Client: The target is bacterial large ribosomal subunit protein uL22: MEVQAITRYARMSPKKMREVARTIQGRKAPEAVDLLGIIPRKSARLIAKTLKSAIANAENNANLSADSLVVKTAVIENGPVLKRFKAAAKGSAAPRRKKMSHIRIVLADGNN

The starting nanobody, numbered sequentially along its chain, is: QVQLVETGGGLVQAGGSLRLSCATSGFISDYNIMGWYRQAPGKERELVASILSDGFTIYADSVKGRFTISRDNAKNTISLEMNSLKPDDTAVYYCNIILRGRYGENNWGQGTQVTVSS

The two are predicted to dock like this:
């Protein structure tokens, strides 16, 4: 049985998010929560929020124990790129790009 | 109850080195995450380095390349090798463990003072 949570439009680049997402792949859910809690990066906090939502969904909607859950998938998808403009020294506007991410966490019951 | 005892702190000149050690009363195989945190006066406790049960390491950006965390399963110890010390590294250093199977069950030592003079 699989349960998921998705966070869309996280304000962090996919590259930065993937660096953290790799660390929880395949880990038991409680251990992954602890790991994300100690990583001193904003991307870890964003991923932890989605992971905790997936755990809550599994507990509330599928009656699964958090202790039986494994992070099957921790995938970061490219979100939209927000275009920003900042005045350039030469009198022209210089575009700035803000990359966003979508976070998908899939939990599986390790006991089936 | 897990007991944690830190040793190896002291006064050192900038550019010097120290090795901290943390002896544990439990089995290191029961721990999910082991690590070192530090707290300077008037500041929040911050992560310095951690090592997971599978050997994966995490370092604060401010210490990366200068500090090395290691463990010795046979001796039930966790060590922090600190090189190229700076006055900003001055703090009380705490050993920390998180046990397997329970969210956020932290166990802390008493701390050891590290003072780096310029």
């Amino acid at each position: 049985m699989e349960v998921q949570a998705i966070t869309r439009y996280a304000r962090m680049s996919p590259k930065k998010m993937r660096e953290v997402a790799r660390t929880i792949q395949g880990r038991k859910a409680p251990e992954a929560v602890d790991l994300l809690g100690i990583i001193p990066r904003k991307s870890a906090r964003l991923i932890a929020k989605t992971l905790k939502s997936a755990i809550a969904n599994a507990e509330n909607n599928a009656n699964l124990s958090a202790d039986s859950l494994v992070v099957k998938t921790a995938v970061i998808e490219n979100g939209p790129v927000l275009k920003r403009f900042k005045a350039a020294a030469k009198g022209s506007a210089a575009p700035r790009r803000k990359k966003m991410s979508h976070i998908r966490i899939v939990l599986a019951d390790g006991n089936n | 109850q897990v007991q944690l005892v830190e040793t190896g702190g002291g006064l050192v000149q900038a550019g010097g080195s120290l090795r901290l050690s943390c002896a544990t009363s439990g089995f290191i195989s029961d721990y999910n995450i082991m690590g070192w945190y530090r707290q300077a006066p008037g500041k929040e406790r911050e992560l310095v380095a951690s090592i997971l049960s599978d050997g994966f390491t995490i370092y604060a950006d401010s210490v990366k390349g200068r500090f090395t965390i290691s463990r010795d399963n046979a001796k039930n110890t966790i060590s922090l090798e600190m090189n190229s010390l700076k006055p900003d590294d001055t703090a009380v250093y705490y050993c920390n463990i998180i046990l397997r199977g329970r969210y956020g069950e932290n166990n802390w030592g008493q701390g050891t003072q590290v003072t780096v003079s310029s």

Consultant: All structures and binding effects here come from computational prediction, not laboratory measurement.

Client: What does the binder replacement L52→N in CDR2 do?

Consultant: It is predicted to impair binding greatly. L52 packs against the target's L35, whereas the N52 variant has no reliable placement. A polar amide probably suits this hydrophobic spot poorly.

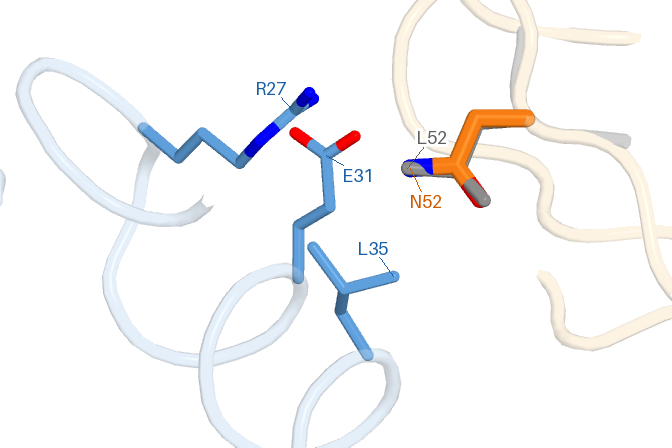
L52→N near target R27, E31 and L35, with the old side chain gray, the new one orange and target residues blue. Dashes in these pictures mark polar contacts in a single prediction; only those that persist from model to model count as bonds in the text.

Client: How about F56→L in CDR2 with R100→K in CDR3?

Consultant: The pair ranks higher and becomes the baseline. F56 rests on target T23, while L56 only grazes target R27. K100 trades arginine's salt bridge with target E31 for a faint touch, and binder I58 leaves target I38. These losses don't explain the gain, and neither replacement can be credited alone.

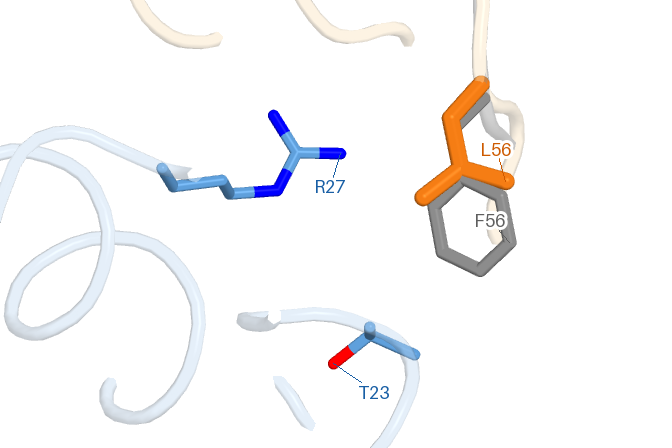
F56→L beside target T23 and R27.

Client: And L52→D with L99→E in CDR3?

Consultant: This ranks far lower. The original leucines lie against target L35 and lightly touch target D34, respectively; the variant cannot be placed with confidence. Charge on a hydrophobic patch or repulsion from D34 could be responsible.

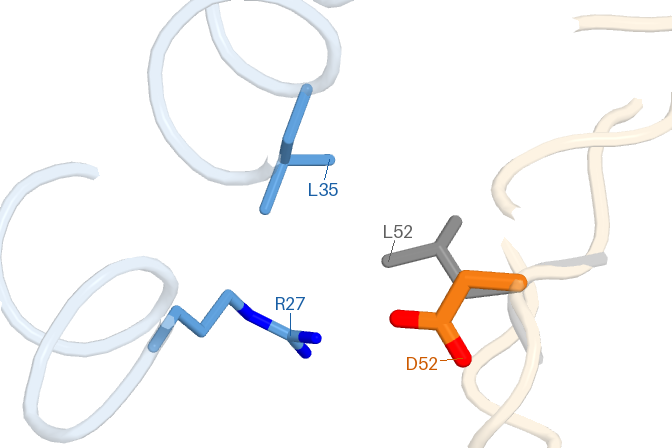
L52→D overlaid on the earlier design's pose, near target R27 and L35.

Client: What happens with Y103→H and G104→Y in CDR3?

Consultant: Together they are predicted to impair binding. Position 103 shifts its packing from target V33 to P30. The backbone of G104 hydrogen-bonds to target D34, but Y104 merely brushes V33 and D34. Losing that bond may contribute.

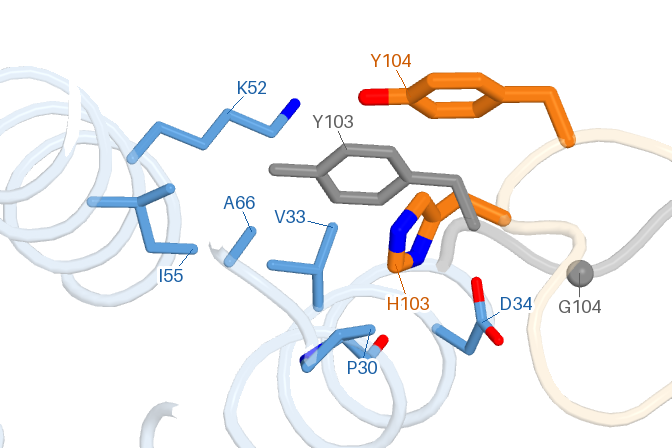
Y103→H and G104→Y among target P30, V33, D34, K52, I55 and A66.

Client: What about L52→I with N106→Q in CDR3?

Consultant: These are predicted to improve binding, and both join the baseline. Isoleucine keeps the hydrophobic packing on target L35. N106 has no consistent partner, while the longer Q106 just reaches target I38. Either could supply the benefit.

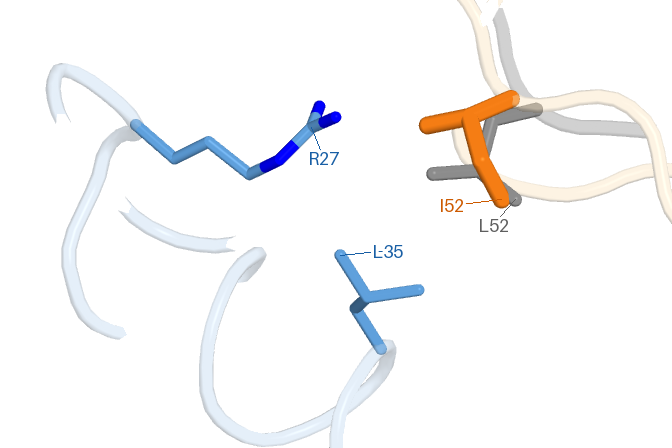
L52→I beside target R27 and L35.

Client: How do N32→K in CDR1 and L56→Y fare?

Consultant: They rank much lower. K32 retains the packing on target E31 and adds a salt bridge to target D34. Y56 sits on target T23, as L56 does in this baseline. However, binder G101 loses its backbone hydrogen bond to E31, so the larger side chains may unsettle the fit.

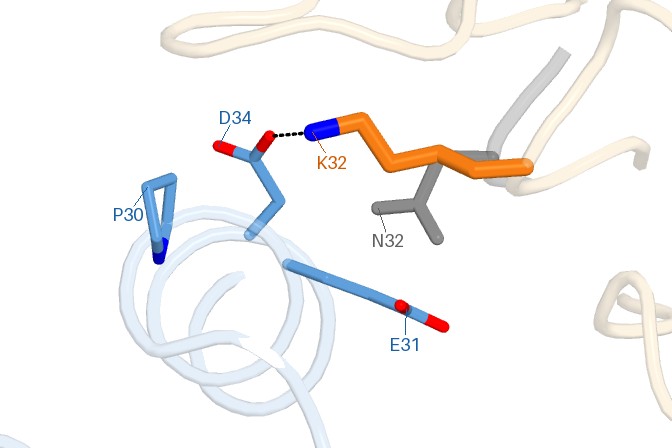
N32→K near target P30, E31 and D34.

Client: What does R102→I do in CDR3?

Consultant: It ranks higher and is carried forward. R102 packs on target P30 and forms a salt bridge with target E59. Isoleucine gives up the bridge, keeps P30 and adds target D67, while binder Y103 gains packing on target V33. A compact hydrophobic side chain seems to seat this loop better.

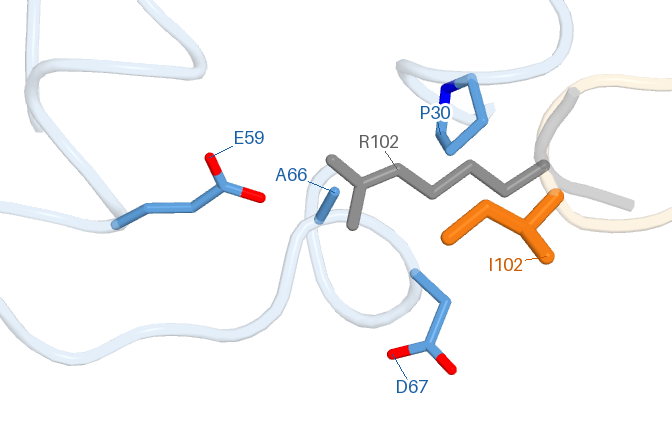
R102→I among target P30, E59, A66 and D67.

Client: And G104→R?

Consultant: The replacement is predicted to impair binding severely. Arginine packs and forms a salt bridge with target D34, replacing glycine's backbone hydrogen bond, but binder Y103 loses both target P30 and V33. The added bulk probably dislodges its neighbor.

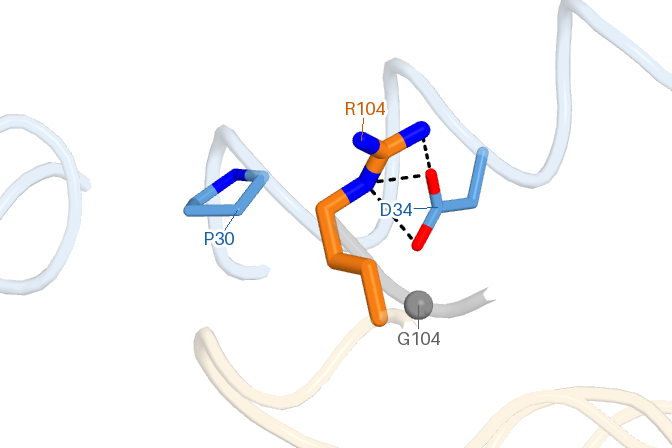
G104→R near target P30 and D34.

Client: What comes of I33→Y in CDR1?

Consultant: It ranks far lower. I33 nestles against target D34, L35 and I38, and with tyrosine no dependable complex emerges. The ring is probably too large for that space.

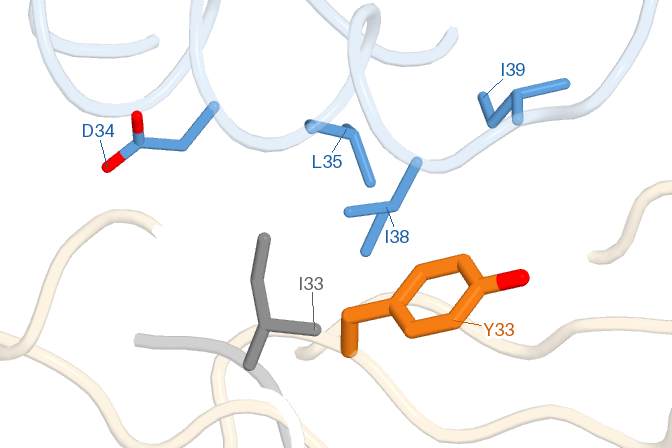
I33→Y among target D34, L35, I38 and I39.

Client: How about K100→E?

Consultant: Reversing this charge is predicted to impair binding greatly. K100 makes only slight contact with target E31, yet the E100 variant has no trustworthy placement. Arginine and lysine both fit here, suggesting that an acid is repelled by E31.

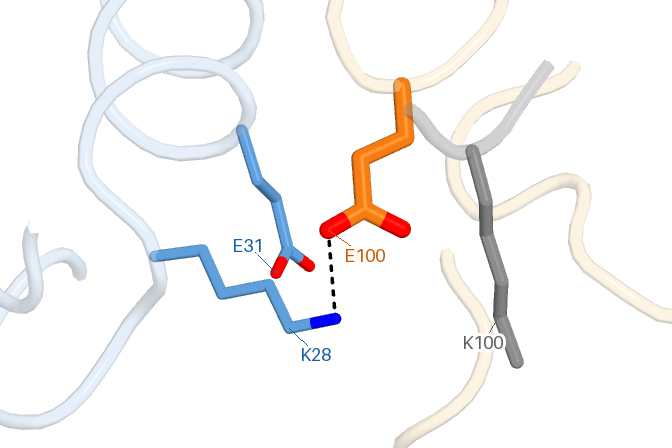
K100→E near target K28 and E31.

Client: What about D54→N in CDR2?

Consultant: The design ranks much lower. The salt bridge from D54 to target R27 becomes a hydrogen bond. Since the two side chains have similar shapes, the negative charge appears to be what matters.

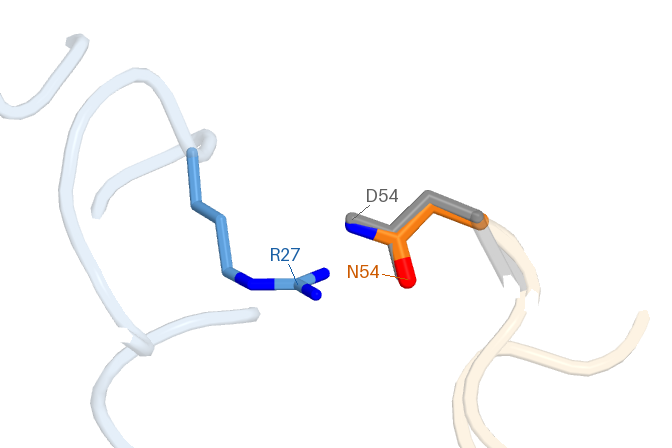
D54→N beside target R27.

Client: And I58→V in CDR2 with Y103→T?

Consultant: This combination is predicted to impair binding sharply. Position 58 moves from target I39 to I38. Y103 covers target P30 and V33, whereas threonine holds no lasting contact. Losing the ring's broad surface is a plausible cause, though its effect isn't isolated.

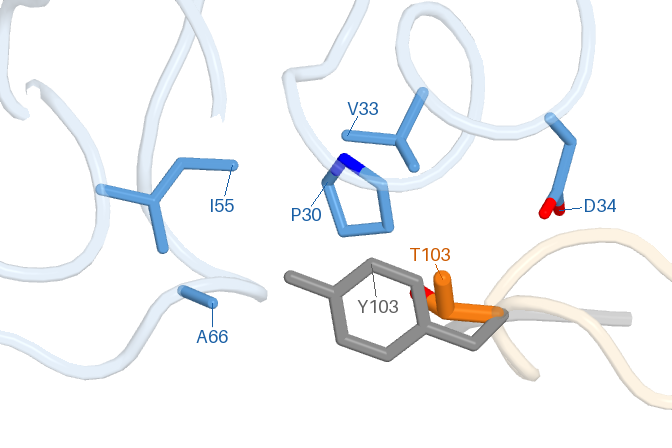
Y103→T near target P30, V33, D34, I55 and A66.

Client: What does G104→E do?

Consultant: It ranks far lower. The backbone hydrogen bond to target D34 survives, but the one from binder G101 to target E31 disappears. Repulsion from D34 may contribute, but with tyrosine and arginine also in lower-ranking designs, the common problem is probably lack of room.

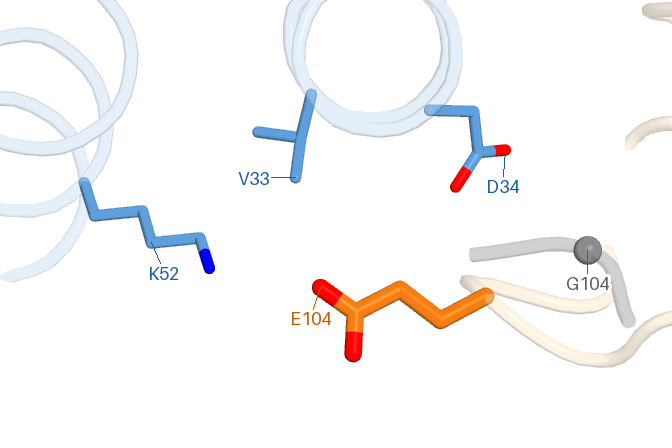
G104→E near target V33, D34 and K52.

Client: How does Q106→D fare?

Consultant: It is predicted to impair binding heavily. The light touch on target I38 vanishes, as does the salt bridge between binder framework residue D61 and target R41. The binder may shift as a whole; the local contact alone hardly explains so large a drop.

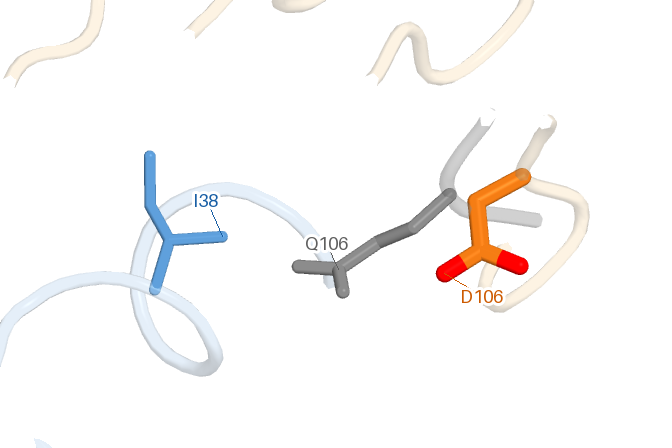
Q106→D near target I38.

Client: What about N32→V with I52→P?

Consultant: The pair ranks much lower. N32 and I52 pack on target E31 and L35, respectively, but the variant's position on the target is uncertain. Proline may distort CDR2, or valine may suit the acidic E31 poorly.

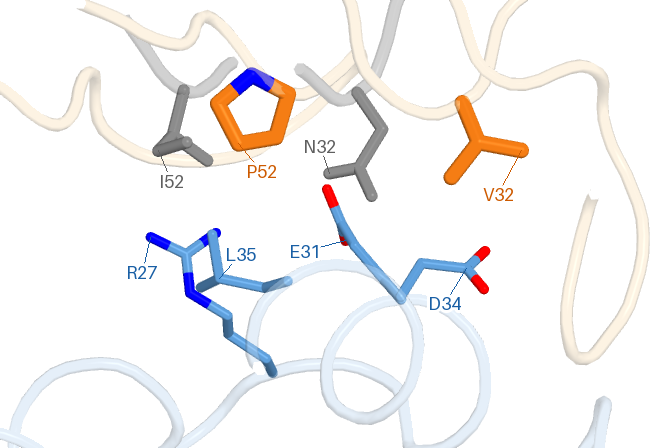
N32→V and I52→P near target R27, E31, D34 and L35.

Client: And G101→L with I102→F?

Consultant: These are predicted to impair binding greatly. The baseline has the backbone bond from G101 to target E31 and the packing of I102 on target P30 and D67; the variant finds no convincing arrangement. Enlarging adjacent residues may crowd the loop.

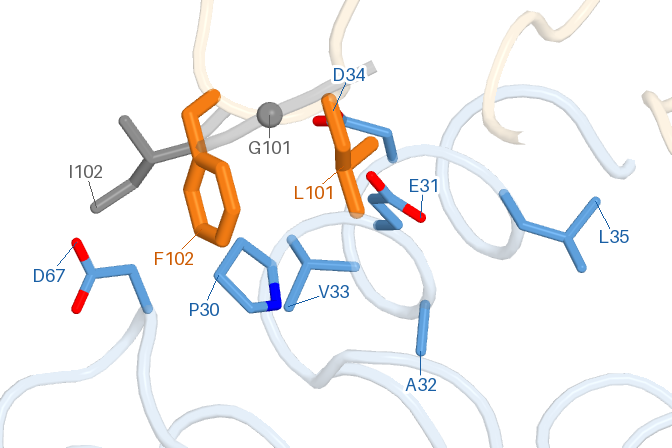
G101→L and I102→F overlaid on the earlier design's pose, near target P30, E31, A32, V33, D34, L35 and D67.

Client: Which design comes out best overall?

Consultant: The one carrying L52→I, F56→L, R100→K, R102→I and N106→Q. It ranks far higher than the start, and its interface is predicted with confidence.

Its sequence is: QVQLVETGGGLVQAGGSLRLSCATSGFISDYNIMGWYRQAPGKERELVASIISDGLTIYADSVKGRFTISRDNAKNTISLEMNSLKPDDTAVYYCNIILKGIYGEQNWGQGTQVTVSS

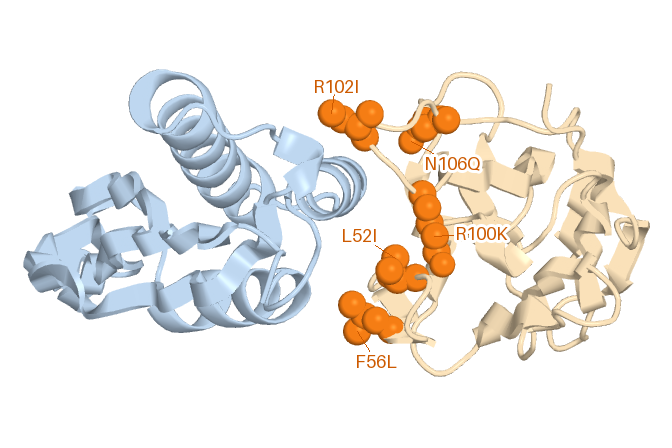
The final complex, with the target pale blue, the binder pale orange and side chains that differ from the start as orange spheres.

Client: What does this target want from a binder?

Consultant: The predictions favor moderately sized hydrophobic side chains along the target's helical surface: binder I33 on D34, L35 and I38, I52 on L35, and I102 on P30 and D67. The ring of binder Y103 covers target P30 and V33, while binder L47, L56 and I58 add packing on target P40, T23 and I39.

Among polar contacts, they favor an acid at binder position 54 facing target R27, a positive residue at 100 near target E31, and glutamine at 106. Glycines at binder positions 101 and 104 make backbone bonds to target E31 and D34.

In the binder, they argue against polar residues at 52, a large ring at 33, acids at 100 or 106, and bulky replacements for those glycines. A new salt bridge is not expected to help if it costs the surrounding packing or backbone bonds.